# Designing a minibinder against a YCII-related protein

The target is a YCII-related domain-containing protein from Fomitopsidaceae.

Target sequence: MALQPISGTVTAHEAGPHVQLSGSRSDSSVMRKQRSPKMSQANLTLSYYVWAPDSKAGDVAQKRQAILAEHTEWITARRADGSVLYGGAILAKDVKLPLASNPEIAGTILIVKADSQEAARKLVEQEPYYKAGVWDTSDIKVAPVLSRA

Starting binder sequence: SKEKERQIRYAVQQFAENLEFAIRVEGLDGKDAYKAHRRFRRELKKKNPDKADFIKRLFKKAEEQLKEILKEKERQ

Predicted structure:
């Protein structure tokens, strides 16, 4: 599926006064006698943010390497069926591009499409890193995200 | 159909990007990268038997790109 949301962040709730781009104060039809104000919500997408830090166990790097190909296949399949909209490696420290070497990985971030927060958590539990103990499963955060399409 | 071919091309492009990320960022070695490449090709052909030649051509290009990525990594 296409990754369309411009703002993938889950940062602060609305900051200050709304302009007409989000419909948070009003949708555009309120000011102009439009046909249907419900059309303004058609631009909202609901997804789920997943923050999955790596386990602190001393063997996590070896575990990650051992399951990495399976993780790559899982991500590819979930991007193809639209259930994962974005995936990335959380880094232990800042880097510059282009990379000169493999950076130190601290975890995984995903944006997932699901019917509920519980469904999103169940999807996360299927991830090879979850099953293999690469992630610190007690510290995984899953939260709903609204964004503009 | 042309829509089916577009979907297949997109899938191969996404796989290639994910594989490169695994190599450059997450440290996937070349042996496992080729294994994943061959498995994905096989599964895609299974799902799309009427497009086997199209898929073969796409994966030939994808394999060339994979070889270049791995050659770059060896020099680092």
């Amino acid at each position: 599926m296409a990754l369309q949301p411009i703002s993938g962040t889950v940062t602060a709730h609305e900051a200050g006064p709304h302009v007409q781009l989000s419909g948070s104060r009003s949708d555009s039809s309120v000011m102009r006698k439009q046909r249907s104000p419900k059309m303004s919500q058609a631009n909202l997408t609901l997804s789920y943010y997943v923050w999955a830090p790596d386990s602190k166990a001393g063997d996590v790097a070896q575990k990650r390497q051992a399951i990495l190909a399976e993780h790559t296949e899982w991500i590819t399949a979930r991007r193809a069926d639209g259930s994962v909209l974005y995936g990335g490696a959380i880094l232990a420290k800042d880097v510059k591009l282009p990379l000169a070497s493999n950076p130190e990985i601290a975890g995984t971030i995903l944006i997932v499409k699901a019917d509920s927060q519980e469904a999103a958590r169940k999807l996360v539990e299927q991830e090879p890193y979850y099953k293999a103990g690469v992630w610190d499963t007690s510290d995984i955060k899953v939260a709903p995200v609204l964004s503009r399409a | 159909s042309k829509e089916k071919e577009r979907q297949i091309r997109y899938a191969v492009q996404q796989f290639a990007e994910n594989l490169e990320f695994a190599i450059r960022v997450e440290g996937l070695d070349g042996k496992d990268a080729y294994k994943a490449h061959r498995r994905f090709r096989r599964e895609l052909k299974k799902k799309n038997p009427d497009k086997a030649d199209f898929i073969k051509r796409l994966f030939k290009k994808a394999e060339e790109q994979l070889k270049e990525i791995l050659k770059e990594k060896e020099r680092q």

All structures and outcomes here are computed predictions, untested by experiment.

## The end of the first helix

The first step puts threonine in place of the binder's Glu26, which forms a salt bridge with the target's Arg64, hydrogen-bonds to Gln65 and Tyr129, and packs against Leu68. Predicted affinity decreases sharply. The variant cannot be placed reliably on the target, probably because threonine is too short to reach these partners. Glu26 stays.

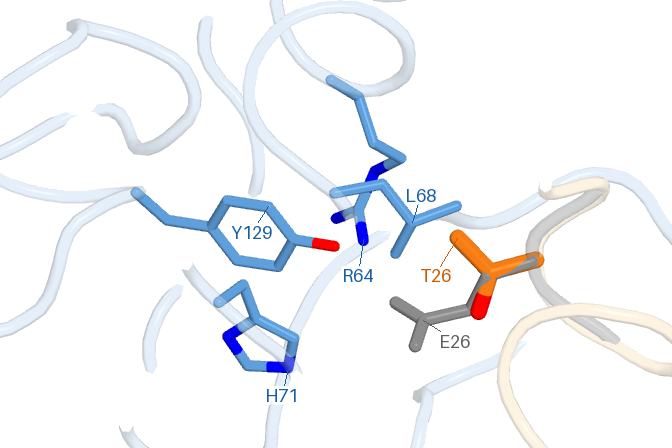
Threonine in place of Glu26 near the target's Arg64, Leu68 and Tyr129, with the old side chain gray, the new one orange and target residues blue. Each close-up shows one of several predicted models, with close polar atoms joined by dashes; a bond that most other predictions lack is treated as absent in the text.

Next comes methionine in place of Val25, which rests on Pro103 in a target loop. This is a far poorer predicted binder, again without a trustworthy binding position. A long, flexible side chain may fit badly where compact valine sits, and the starting design stands.

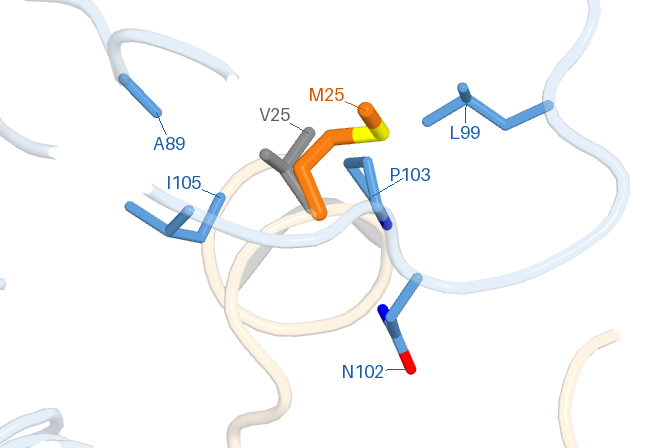
Methionine in place of Val25, laid onto the earlier pose, near the target's Asn102, Pro103 and Ile105.

## Along the target's helix

Leucine goes in place of Gln14, a first-helix residue that hydrogen-bonds to the target's Arg79. The calculation strongly favors it, making this the best design so far. Leu14 packs against the target's Arg79 and Ala80, while the binder's Glu17 gains a salt bridge to Arg79 and its Asn18 meets Ile75. Leucine likely suits the nonpolar stem of the arginine, leaving the charged tip to a neighbor.

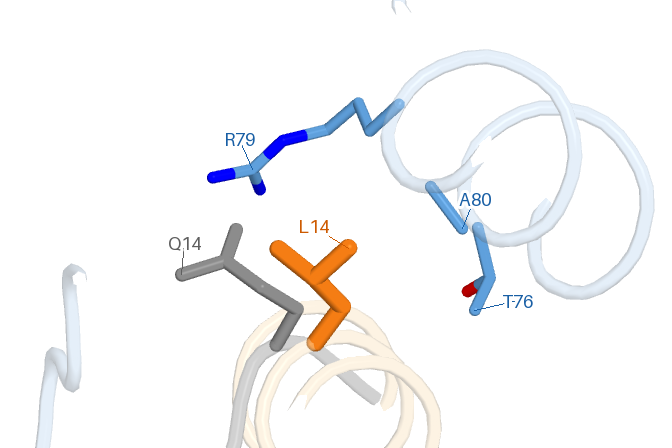
Leucine in place of Gln14, with the target's Thr76, Arg79 and Ala80.

On the binder's second helix, Ala36 only grazes the target's Ala69 and Glu73. Arginine in its place underperforms badly in silico and is dropped. Arg36 packs on Ala69, but the binder shifts, and its Phe15 and Phe40 both leave the target's Thr76. There seems to be too little room for a large side chain.

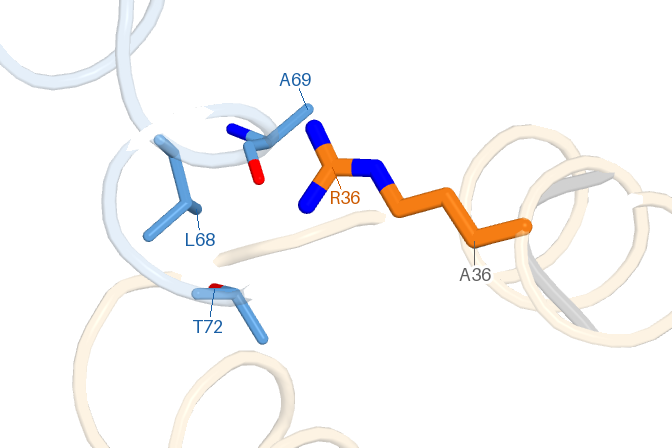
Arginine in place of Ala36, with the old binder laid onto the new pose, near the target's Leu68, Ala69 and Thr72.

The next step tries methionine in place of Leu28, a binder loop residue now resting on the target's Leu68. Predicted affinity increases, and the substitution is kept. Met28 covers both Leu68 and Ala69, and in the shifted pose the binder's Phe15 reaches the target's Thr72 and its Glu26 reaches Ile105. The longer, unbranched chain probably spreads better over this nonpolar patch.

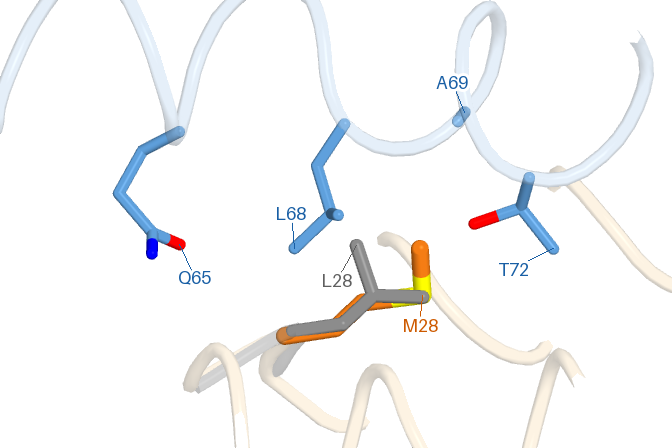
Methionine in place of Leu28, with the target's Gln65, Leu68, Ala69 and Thr72.

Aspartate in place of Glu17 shortens the side chain that forms a salt bridge with the target's Arg79. The change is predicted to weaken binding, so glutamate remains. Asp17 makes no lasting contact with the target, suggesting that the charge helps only if it can reach.

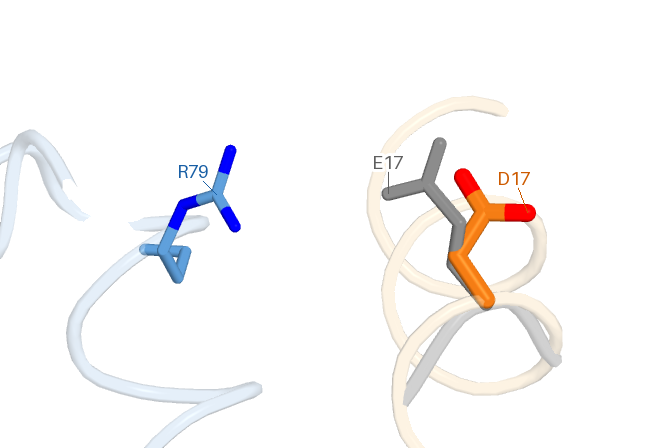
Aspartate in place of Glu17, beside the target's Arg79.

## The turn after the first helix

Gly27 opens the binder's loop and lightly brushes the target's Gln65, Leu68 and Asn102. With alanine in its place, predicted affinity falls steeply, and the substitution is discarded. No dependable pose emerges. The turn may need a backbone shape that glycine adopts easily, or it may lack space for even a methyl group.

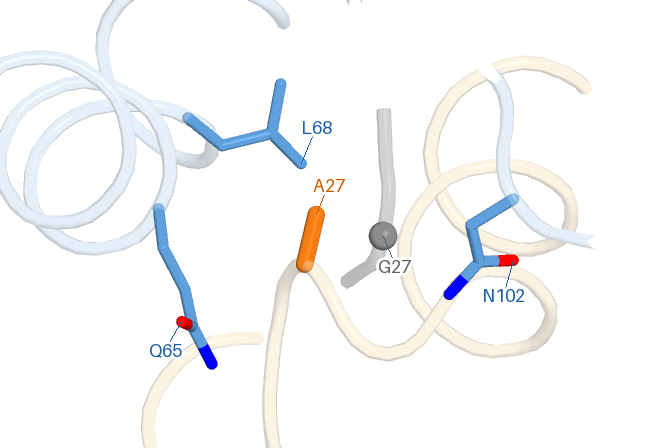
Alanine in place of Gly27, near the target's Gln65, Leu68 and Asn102.

## Around the target's Thr76

Histidine goes in place of Phe15, which lies against the target's Thr72 and Thr76. The variant is disfavored by the calculation and set aside. His15 hardly meets Thr76, and as the binder moves, its Asn18 and Arg39 lose their packing on the target's Ile75 and Glu73, respectively. A polar ring is probably a poor match for a spot that calls for nonpolar contact.

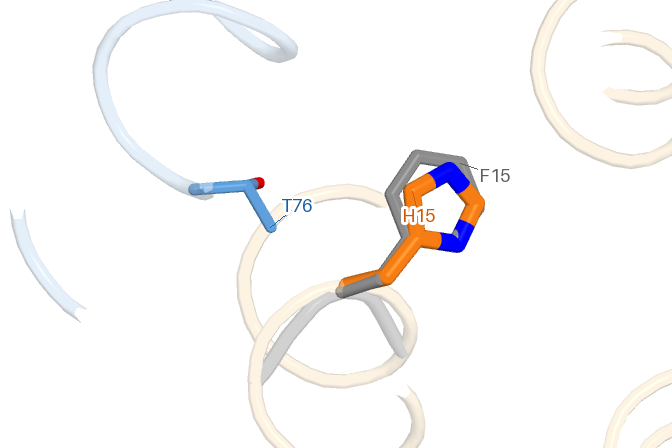
Histidine in place of Phe15, with the old binder laid onto the new pose, beside the target's Thr76.

A turn further along, Asn18 packs on the target's Ile75 and hydrogen-bonds to Thr76 and Arg79. Aspartate in its place gives a better predicted binder, now the best design so far. Asp18 hydrogen-bonds to Thr76, including its backbone, and forms a salt bridge with Arg79. Adding a complementary charge at nearly the same size likely outweighs the packing lost in the shifted pose, including that of the binder's Phe15 on the target's Thr72.

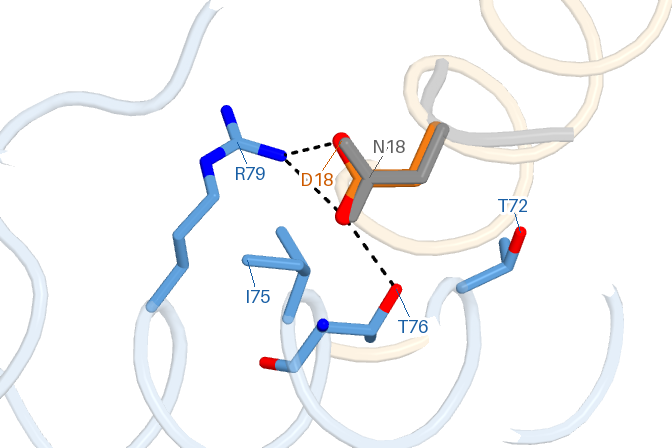
Aspartate in place of Asn18, with the target's Ile75, Thr76 and Arg79.

## Polar contacts of the first helix

The binder's Arg24 hydrogen-bonds through its backbone to the target's Asn102. Asparagine in its place leaves predicted affinity about the same and is not adopted. The backbone bond survives, which may explain why the side chain matters little, although the binder's Glu26 loses its bond to the target's Tyr129.

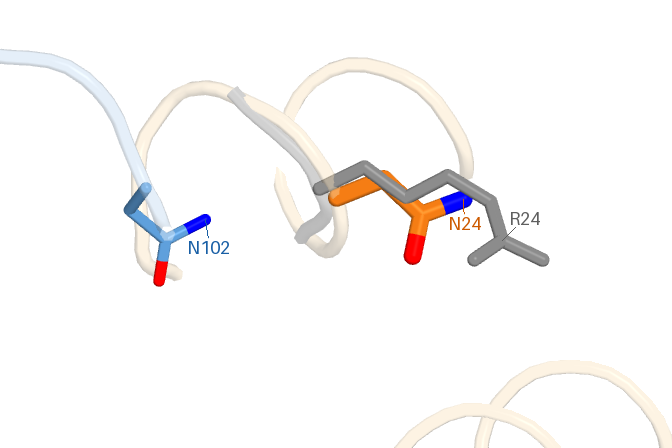
Asparagine in place of Arg24, beside the target's Asn102.

This step combines glutamate in place of Asp18 with glutamine in place of Glu26. Asp18 binds the target's Thr76 and Arg79, while Glu26 contacts its Arg64, Leu68, Ile105 and Tyr129. The pair performs about equally in silico, so the best design so far is unchanged. Glu18 keeps the Arg79 salt bridge and trades the Thr76 bonds for packing on Ile75. Gln26 hydrogen-bonds to Arg64, Gln65 and Tyr129. Given the threonine result, reach may matter more than charge at position 26, though the two substitutions could offset each other.

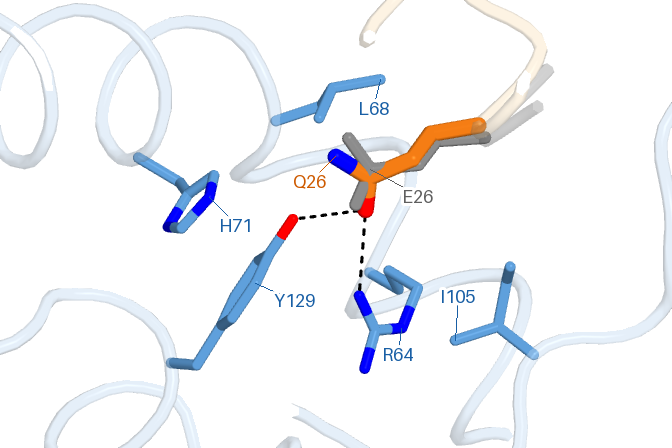
Glutamine in place of Glu26, with the target's Arg64, Leu68 and Tyr129.

## Where the helices meet

Tyrosine goes in place of Leu14, which packs on the target's Arg79 and Ala80, together with phenylalanine in place of Ala36, which skims its Ala69 and Glu73. The combination is a much poorer predicted binder and goes no further. Tyr14 keeps leucine's partners, and Phe36 packs on Ala69, Thr72 and Glu73, yet the binder shifts and its Phe15 and Phe40 leave Thr76. Arg36 brought the same losses, so bulk at position 36 is a suspect, though tyrosine may contribute.

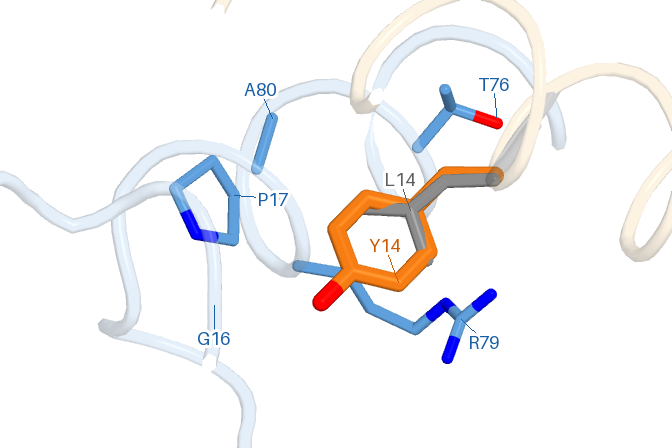
Tyrosine in place of Leu14, near the target's Thr76, Arg79 and Ala80.

Next are proline in place of Glu3, which has no regular target contact, and phenylalanine in place of Ala22, which sits against the target's Leu68. Together they are predicted to weaken binding greatly, and neither is kept. Phe22 reaches the target's Leu68, His71 and Thr72, but the pose moves. The binder's Met28 leaves Ala69, its Phe40 leaves Thr76, and its Asp18 loses the bond to the Thr76 backbone. The ring may wedge the helices apart, while proline, still out of contact, could disturb the start of the binder's helix.

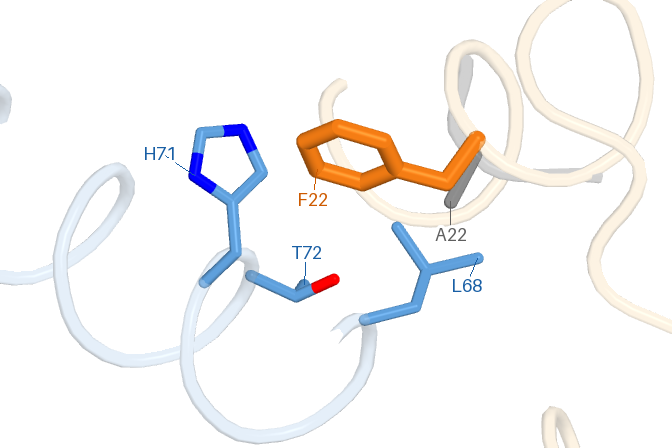
Phenylalanine in place of Ala22, with the target's Leu68, His71 and Thr72.

## The edge near the target's Ala80

Arginine in place of Tyr10, which just brushes the target's Arg79 and Ala80, comes with phenylalanine in place of Asn48, a binder loop residue with no stable target contact. The calculation shows no clear preference, and both are left behind. In a shifted pose, Arg10 hydrogen-bonds to the backbone of Arg79, while Phe48 stays uninvolved. A bond at this edge may be worth little.

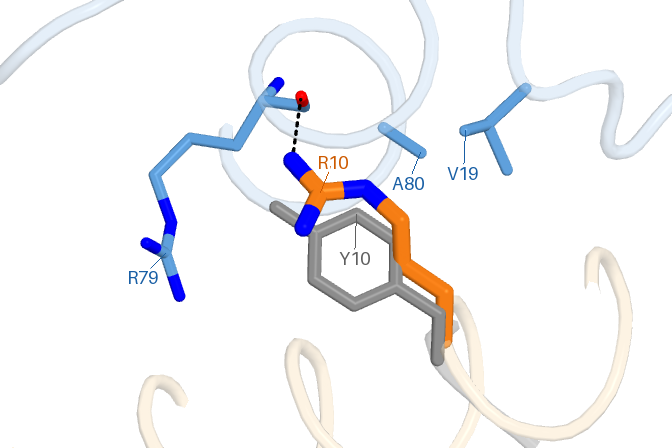
Arginine in place of Tyr10, near the target's Arg79 and Ala80.

Another step puts isoleucine in place of Ala11 and leucine in place of Phe15. Ala11 makes glancing contact with the target's Thr76, and Phe15 packs against it. The pair outperforms the best design so far in silico and is carried forward. Ile11 packs on Ala80, and Leu15 holds Thr76. The binder's Ala36 settles against the target's Ala69 and Glu73, and its Arg39 packs on Glu70, although binder residues Asp18, Ala22 and Glu26 give up some contact. The two aliphatic side chains may let the helices sit more snugly, but neither can be credited alone.

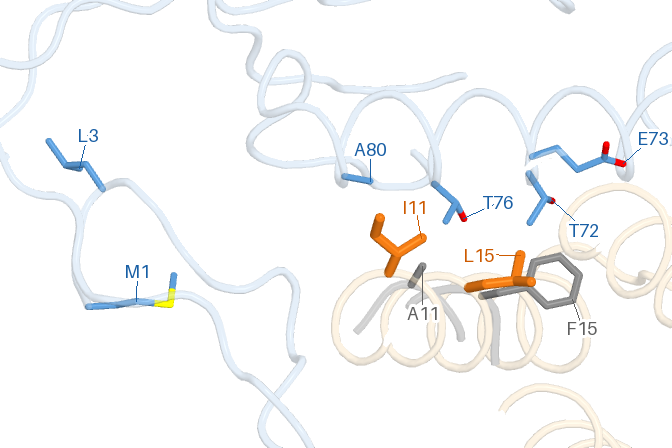
Isoleucine in place of Ala11 and leucine in place of Phe15, near the target's Thr72, Thr76 and Ala80.

## Facing the target's Glu70 and Glu73

Phenylalanine in place of Leu14 is paired with glutamine in place of Arg39. Leu14 rests on the target's Arg79 and Ala80, while Arg39, on the second helix, packs and forms salt bridges with its Glu70 and Glu73. Predicted affinity decreases by a wide margin, so both original residues stay. Phe14 retains leucine's partners, but Gln39 scarcely reaches Glu73. The binder's Ala36 loses its packing, and its Gly27 loses a backbone bond to the target's Gln65. The missing salt bridges are a likely cause, though the ring may share the blame.

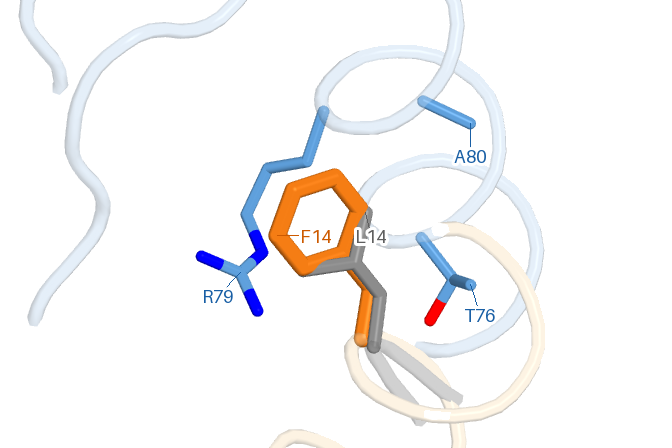
Phenylalanine in place of Leu14, with the target's Thr76, Arg79 and Ala80.

Methionine in place of Arg39 then changes only the residue facing the target's Glu70 and Glu73. It underperforms in silico, though less severely than the previous pair, and is not retained. Met39 still packs on Glu73, but the salt bridges are gone and the binder's Ala36 slips off Glu73. Length alone apparently cannot replace the positive charge.

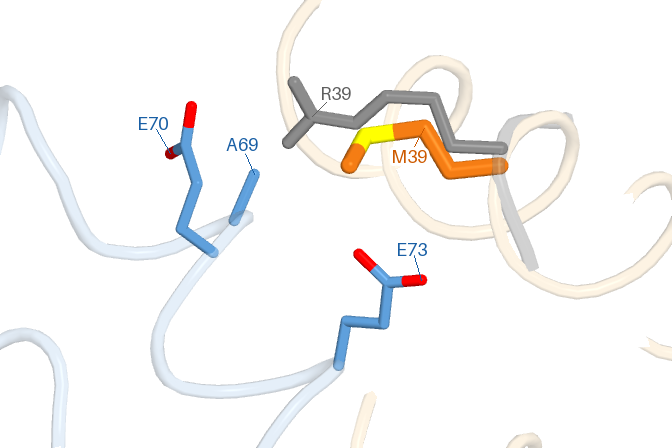
Methionine in place of Arg39, with the target's Ala69, Glu70 and Glu73.

## What this target wants

The best design overall carries Ile11, Leu14, Leu15, Asp18 and Met28. It is a far better predicted binder than the starting design, and its interface is modelled with confidence.

Final binder sequence: SKEKERQIRYIVQLLAEDLEFAIRVEGMDGKDAYKAHRRFRRELKKKNPDKADFIKRLFKKAEEQLKEILKEKERQ

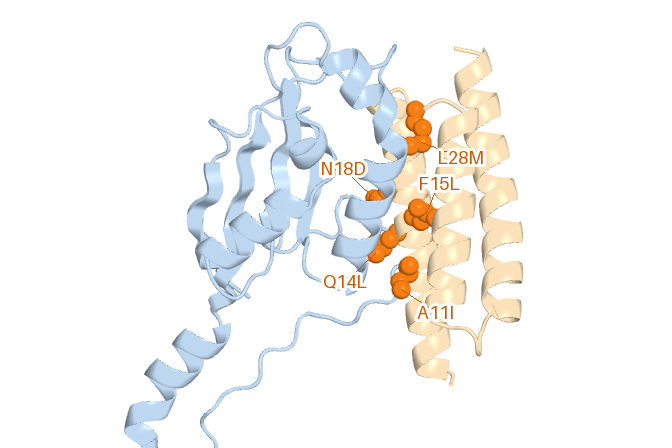
The final complex, with the target pale blue, the binder pale orange and side chains that differ from the start shown as orange spheres.

The predictions favor nonpolar side chains along the target's helix: leucine at binder position 14 against Arg79 and Ala80, methionine at 28 against Leu68 and Ala69, and isoleucine at 11 together with leucine at 15 against Ala80 and Thr76. The binder's Phe21 and Phe40, never varied, add packing on the target's Ala89 and on its Glu73, Thr76 and Ala77, respectively.

They also favor polar groups that reach their partners. The binder's Glu17 and Asp18 meet the target's Arg79, its Arg39 meets Glu70 and Glu73, and a long polar side chain at 26 meets Arg64. The target's Asn102 is held by the binder's Lys73 and the backbone at 23 and 24, and the side chain at 24 appears replaceable.

Tight spots fare best in the predictions with Val25, Gly27 and Ala36, and probably Ala22. The calculation disfavors shortening positions 17 or 26, placing polar histidine at 15 and removing the charge at 39. Aromatic rings at 14, 22 and 36 appear only in strongly disfavored pairs, so they call for caution even when they make contacts of their own.